The target is a TerB family tellurite resistance protein from Bacteroidota.

Target sequence: MERRDYILDEIRKFGQMVLGLMGKLQRLKENALYHTAYSMADQEFESEAGFSLRMLSEMDRENLEAFLRNHPELSVENLELLADLMIEISDDPGCNQKNFLSVARILIEMATERDKTWSAERIGKLAFIEGKQLAV

Starting binder, a nanobody numbered sequentially along its chain: EVQLVESGGGLVQPGGSLRLSCVGSGRLSDFYSIGWYRQAPGQEPEFLARIYSWGLTVYADSVKGRFTISRDLAKSTVYLQMDYLKPEDTAVYYCNAKPYLSVEEAWGQGTQVTVSS

The two are predicted to dock like this:
């Protein structure tokens, strides 16, 4: 198996894991189940990804960029998907909302820098994050 | 497999309003996001609006202030309210869904909107 084929499989696996987590979180919210959903989601994320969302939330931009360069499964698409997960979790009282929103912003900006694409969706997500950060 | 059906298109005079509906074969909780696109003949598809499962709505600049995306969870329906319609809004309108359980997007068959006097 060539290294390229292995990386493409890891990219797909990562994206499916994040989507699956977001779906689980949404179903828990719909059923009004437990304020511990964040800690369960981060534990499952860490088990699959090998690092935790809390660890990312404590990094500044330079450290985050350096860390993520060692994770080829974090394609442009997966960076944005991870940002969406962190935005969704940021309202959970168990998480540091300010830090999660800051990382989500950085992830979207990194994706934009890599593919040079400004989209209404990314611009809207950045405005949403900024609005939440000003209200905190 | 997710199936989407758009409705609510038709002929309307300039300055008029229409509300488009998008109904999926599943529940709205099965979707990470749902959006609307349009395509006029000979043109590339144009993004209009998207609503995310966590409540964020985003709009293209061309329709901001005139179009409003919303959802009704009980009816499993996403709406596009279109106000102050112009002849330039004439196109086939498509809904698009990104489900949680698949990286493949789902597209509806489209509904025609014609803005003409």
């Amino acid at each position: 198996m060539e290294r390229r084929d292995y990386i493409l499989d890891e990219i797909r696996k990562f994206g499916q894991m994040v989507l699956g987590l977001m779906g689980k979180l949404q179903r828990l919210k719909e059923n009004a189940l437990y304020h511990t959903a964040y800690s369960m989601a981060d534990q499952e994320f860490e088990s699959e990804a090998g690092f935790s969302l809390r660890m990312l939330s404590e990094m500044d931009r330079e450290n985050l960029e350096a860390f993520l360069r060692n994770h080829p499964e974090l394609s442009v698409e997966n960076l944005e998907l991870l940002a969406d997960l962190m935005i969704e979790i940021s309202d959970d009282p168990g998480c540091n909302q300010k830090n999660f929103l800051s990382v989500a912003r950085i992830l979207i900006e990194m994706a934009t820098e890599r593919d040079k694409t400004w989209s209404a969706e990314r611009i809207g997500k950045l405005a949403f994050i900024e609005g939440k950060q000003l209200a905190v | 497999e997710v199936q989407l059906v758009e409705s609510g298109g038709g002929l309307v005079q300039p300055g008029g309003s229409l509300r488009l509906s998008c109904v999926g074969s599943g529940r709205l909780s099965d979707f990470y996001s749902i959006g609307w696109y349009r395509q006029a003949p000979g043109q590339e598809p144009e993004f209009l609006a998207r609503i995310y499962s966590w409540g964020l709505t985003v709009y293209a600049d061309s329709v901001k202030g005139r179009f409003t995306i919303s959802r009704d969870l009980a009816k499993s329906t996403v709406y596009l309210q279109m106000d102050y319609l112009k002849p330039e809004d004439t196109a086939v309108y498509y809904c698009n869904a990104k489900p949680y359980l698949s990286v493949e997007e789902a597209w509806g068959q489209g509904t025609q909107v014609t803005v003409s006097s």

All structures, and all verdicts on whether binding rose, fell or held, were computed rather than measured.

## Mutant 1

The binder's CDR2 was changed from W to Y at position 54, where tryptophan had rested against the target's D84, I87 and F128. This mutant was predicted to bind better and became the working design. Tyrosine kept those contacts and added a hydrogen bond to D84, probably suiting a site that is part hydrophobic and part acidic. Elsewhere, the binder's R27 gained a salt bridge to the target's E30.

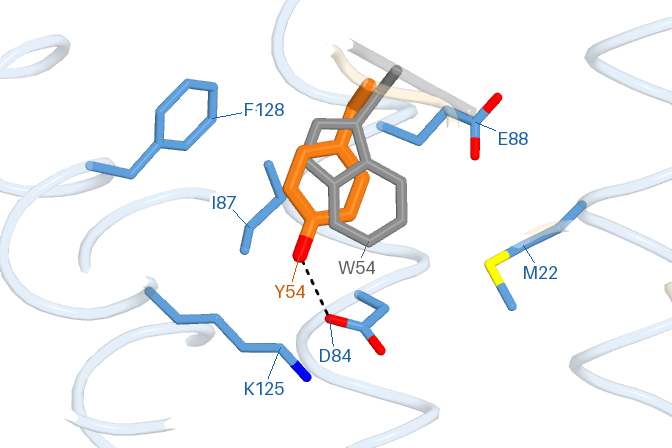
W to Y at position 54 near the target's D84, I87 and F128, with the old side chain gray, the new one orange and target residues blue. Only one of the repeated predictions is pictured each time, with dashes for its possible hydrogen bonds; a bond that most other predictions lack is treated as absent in the text.

## Mutant 2

The replacements were Y to K at position 54 and V to Y at position 103, in CDR3. Y54 had contacted the target's D84, I87 and F128, and V103 its L19. Predicted binding fell far below that of the working design, which was kept. No reliable pose emerged. Losing the ring at 54 or crowding position 103 could each have been responsible.

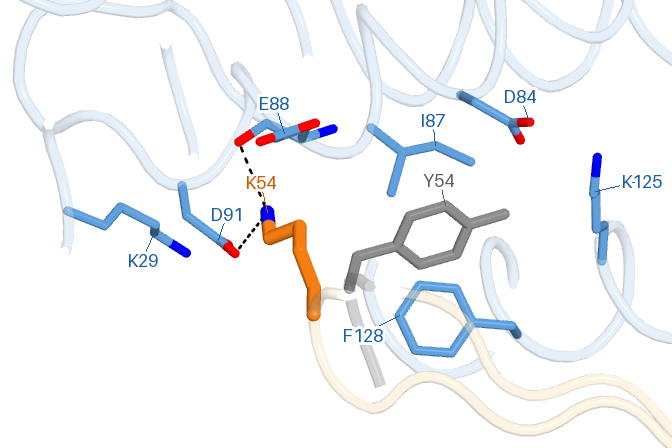
Y to K at position 54, with the target's D84, I87, E88 and F128.

## Mutant 3

This mutant combined Y to E at position 32, in CDR1, with L to P at position 101, in CDR3. Y32 had lain against the target's L19, M22 and L81, while L101 had no consistent contact. When modelled, the complex was strongly destabilized, and the pair was dropped. E32 still reached L19 and M22 but lost L81 and sat near the target's like-charged D84. P101 only grazed Q16. Charge repulsion was a plausible cause, though proline may also have distorted CDR3.

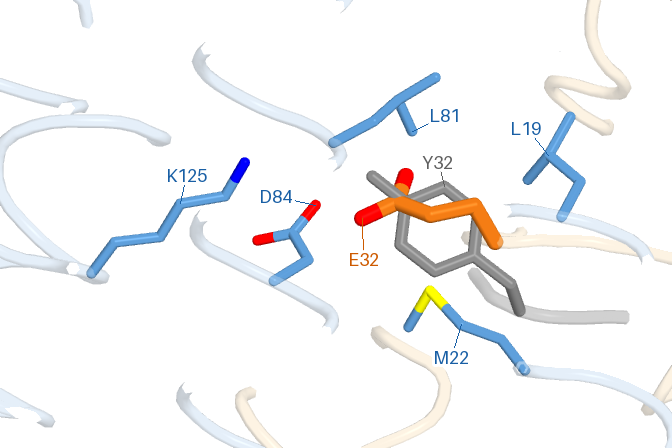
Y to E at position 32, with the target's L19, M22, L81 and D84.

## Mutant 4

The replacement was Y to G at position 52, in CDR2. The tyrosine had hydrogen-bonded to the target's E121 and leaned on K125. The mutant was expected to bind far worse and was discarded. It could not be placed on the target with confidence. Glycine has no side chain to make either contact, and it may also have loosened the loop.

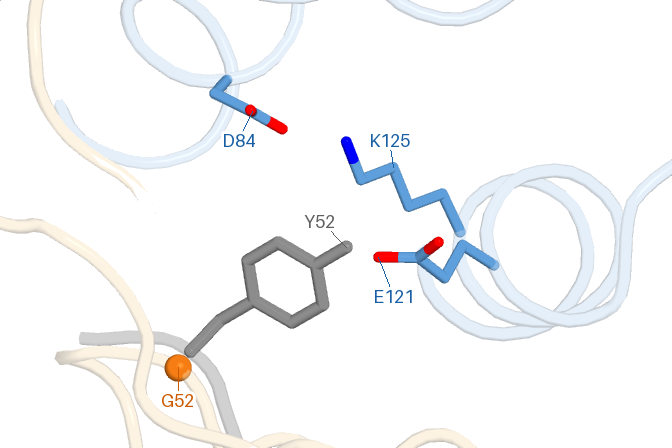
Y to G at position 52, laid onto the working design's pose beside the target's D84, E121 and K125.

## Mutant 5

Y to A at position 32 was paired with Y to R at position 52. Y32 had covered the target's L19, M22 and L81, and Y52 had engaged E121 and K125. Computed binding was sharply down, so the working design stayed. The model gave no dependable pose. Alanine was probably too small for its hydrophobic patch, and arginine may have been repelled by K125, but their effects could not be separated.

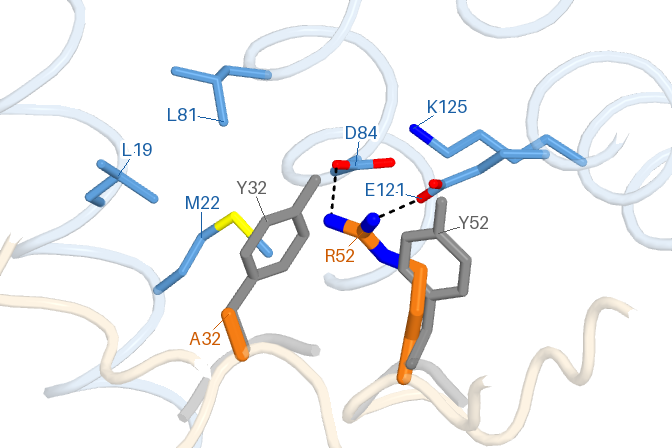
Y to A at position 32 and Y to R at position 52, with the target's L19, M22, L81, E121 and K125.

## Mutant 6

CDR3 was changed from Y to G at position 100, whose ring had lain across the target's M22, G23 and Q26. The modelled complex was less stable, and the replacement was not kept. G100 merely brushed L19, although the binder's S53 picked up a contact with Q26. A glycine such as G23 leaves a flat spot on a helix, and the ring had probably been useful for covering it.

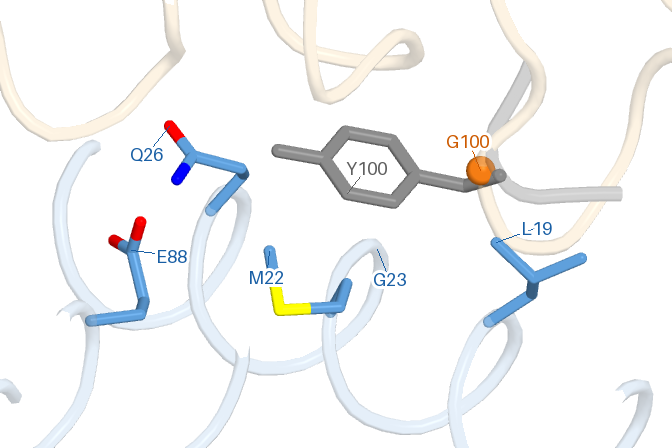
Y to G at position 100, with the target's L19, M22, G23 and Q26.

## Mutant 7

The binder was changed from Y to Q at position 54, where tyrosine had hydrogen-bonded to the target's D84 and nestled against I87 and F128. The prediction was much weaker binding, and the working design stood. Glutamine made only glancing contact with D84 and E88, and the salt bridge from the binder's R27 to the target's E30 disappeared. A polar group alone apparently could not stand in for a ring against I87 and F128.

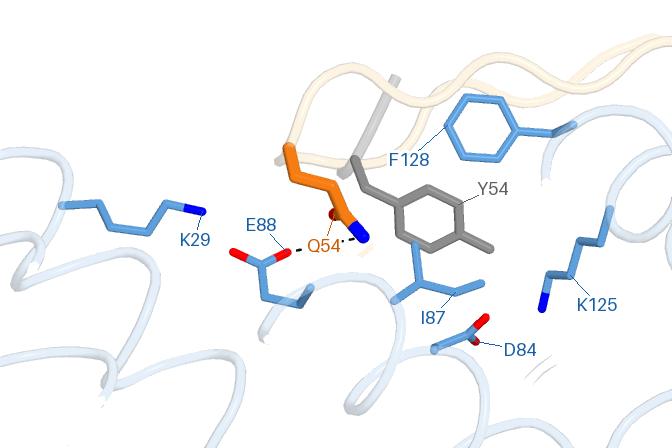
Y to Q at position 54, with the target's D84, I87, E88 and F128.

## Mutant 8

The replacement was L to F at position 101, where leucine had made no lasting contact with the target. Predicted binding rose, and this mutant became the working design. Phenylalanine settled against the target's G20 and G23. The broad ring probably reached a flat stretch of helix that leucine had left uncovered.

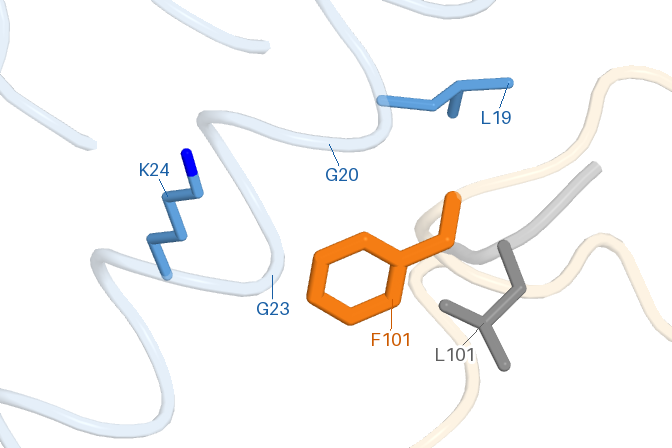
L to F at position 101, with the target's L19, G20, G23 and K24.

## Mutant 9

CDR2 was changed from V to D at position 58. Valine had sat against the target's A120 and E121. In the model the complex was greatly weakened, so valine was retained. Aspartate only skimmed A120, E121 and G124. It probably suffered both from giving up nonpolar contact and from bringing a negative charge toward E121.

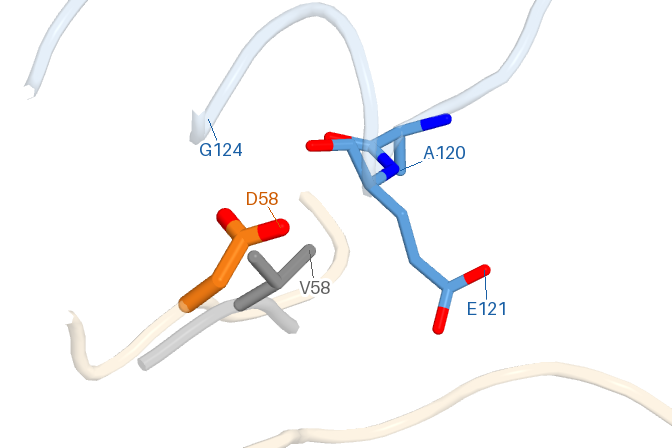
V to D at position 58, with the target's A120, E121 and G124.

## Mutant 10

This mutant carried Y to D at position 54, replacing the ring that had met the target's D84, I87 and F128. It was predicted to bind far more weakly and was set aside. No trustworthy pose was found. Aspartate would bring a like charge toward D84 and E88, but since neutral glutamine had also fared badly, loss of the ring was the likely common cause.

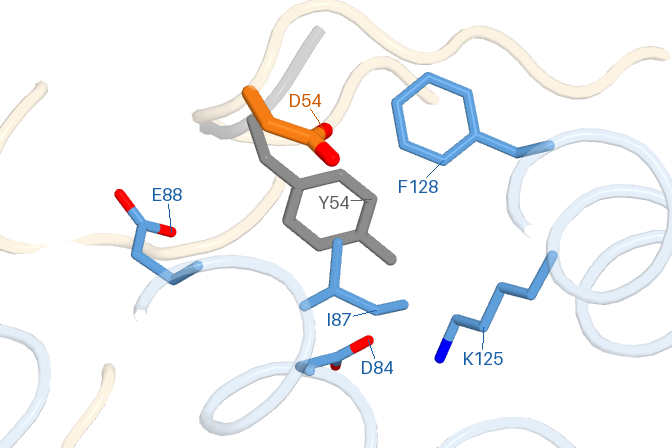
Y to D at position 54, laid onto the working design's pose beside the target's D84, I87, E88 and F128.

## Mutant 11

The replacement was Y to K at position 52, where tyrosine had touched the target's K125 and hydrogen-bonded to E121. Expected binding dropped steeply, and the working design was unchanged. Lysine formed salt bridges with D84 and E121 but lay close to the positive K125. The binder's Y32 also lost M22 and L81, and its F47 lost E121. As with glycine, the missing ring probably mattered, and the new salt bridges did not compensate.

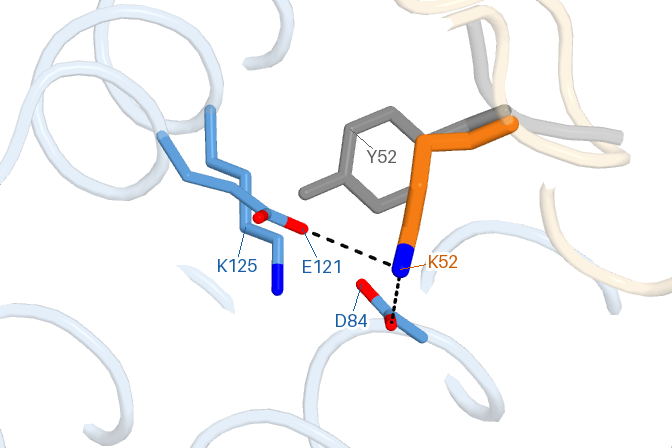
Y to K at position 52, with the target's D84, E121 and K125.

## Mutant 12

S to N at position 53, in CDR2, came with Y to Q at position 100. S53 had hydrogen-bonded to the target's E88, and Y100 had covered M22, G23 and Q26. The computed complex was destabilized, and neither replacement was carried forward. N53 kept the bond to E88. Q100 held M22 and G23 and hydrogen-bonded to the G23 backbone, but lost Q26. Removing the ring would fit the earlier result with glycine, though N53 could have contributed.

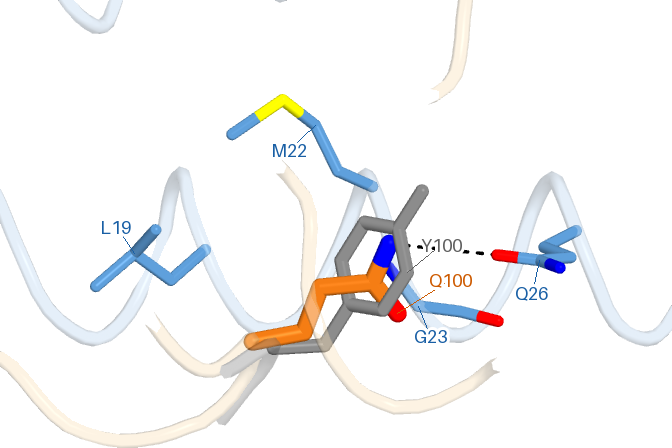
Y to Q at position 100, with the target's L19, M22, G23 and Q26.

## Mutant 13

CDR2 was changed from L to I at position 56. Leucine had fitted against the target's G124, K125 and F128. Binding was predicted to be much worse, so leucine stayed. Isoleucine kept K125 and F128 but lost G124, while the binder's V58 shifted from A120 to G124. Branching nearer the backbone may have spoiled the fit, but these small changes did not fully explain so large a loss.

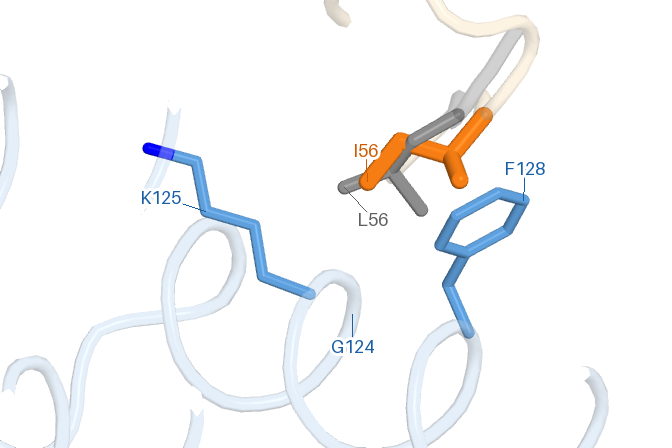
L to I at position 56, with the target's G124, K125 and F128.

## Mutant 14

The replacement was Y to K at position 32, where the ring had rested on the target's L19, M22 and L81. Modelled binding was far below the working design's, and the mutant was dropped. Lysine kept all those contacts and added a salt bridge to D84, so the contacts alone did not account for the result. A flexible, charged chain may have covered this hydrophobic patch poorly, which would also fit the mutant with glutamate here.

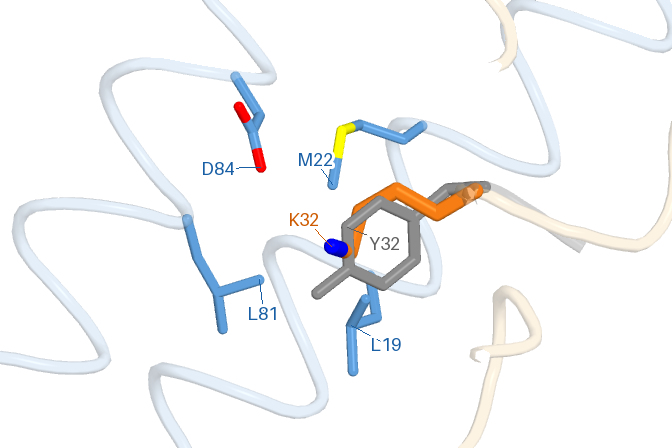
Y to K at position 32, with the target's L19, M22, L81 and D84.

## Mutant 15

Y to F at position 32 was combined with E to D at position 104, in CDR3. Y32 had contacted the target's L19, M22 and L81, and E104 had formed a salt bridge with R12. The modelled complex was stabilized, and both replacements entered the working design. F32 lay against L19, M22 and D84, and D104 kept the salt bridge. The binder's V103 gained contact with L19, while F101 left G20 and G23. A less polar ring or a shorter acid may have improved the fit, but neither was tested alone.

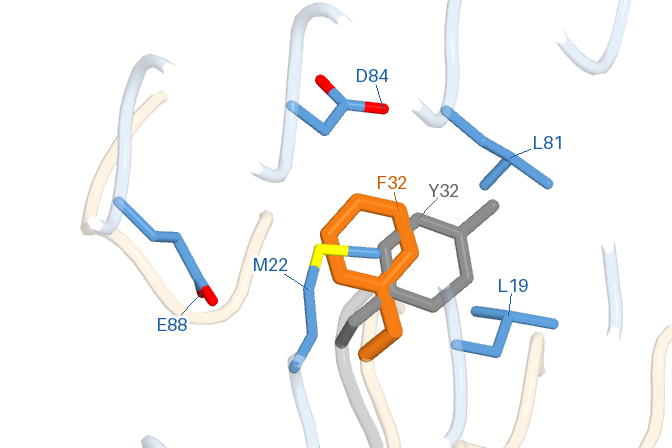
Y to F at position 32, with the target's L19, M22, L81 and D84.

## The final design

Mutant 15 was the best overall, with a confidently modelled interface and far better predicted binding than the start. It carried F32, Y54, F101 and D104.

Final sequence: EVQLVESGGGLVQPGGSLRLSCVGSGRLSDFFSIGWYRQAPGQEPEFLARIYSYGLTVYADSVKGRFTISRDLAKSTVYLQMDYLKPEDTAVYYCNAKPYFSVDEAWGQGTQVTVSS

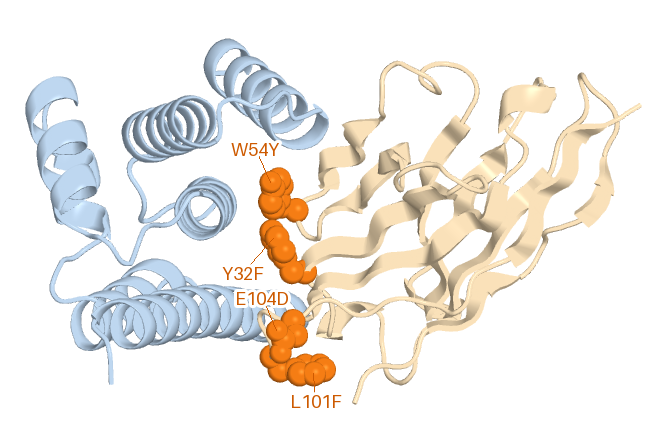
The whole final complex, with the target pale blue, the binder pale orange and side chains that differ from the start as orange spheres.

## What the target wants

The predictions favored aromatic rings on the binder against the target's helices: tyrosine at 54 for D84, I87 and F128, tyrosine at 52 for E121 and K125, phenylalanine or tyrosine at 32 for L19 and M22, and tyrosine at 100 for M22 and G23. Phenylalanine helped at 101, though its contacts did not persist in the final model.

The favored design also had leucine at 56 against the target's G124, K125 and F128, and valine at 58 against A120 and E121. The binder's R50 and D104 formed salt bridges with the target's E121 and R12, although the need for those charges went untested.

The predictions argued against trading the rings for small, polar or charged side chains, even ones that made new salt bridges. They also disfavored acids near the target's D84 or E121, and even a swap as conservative as isoleucine for leucine at binder position 56.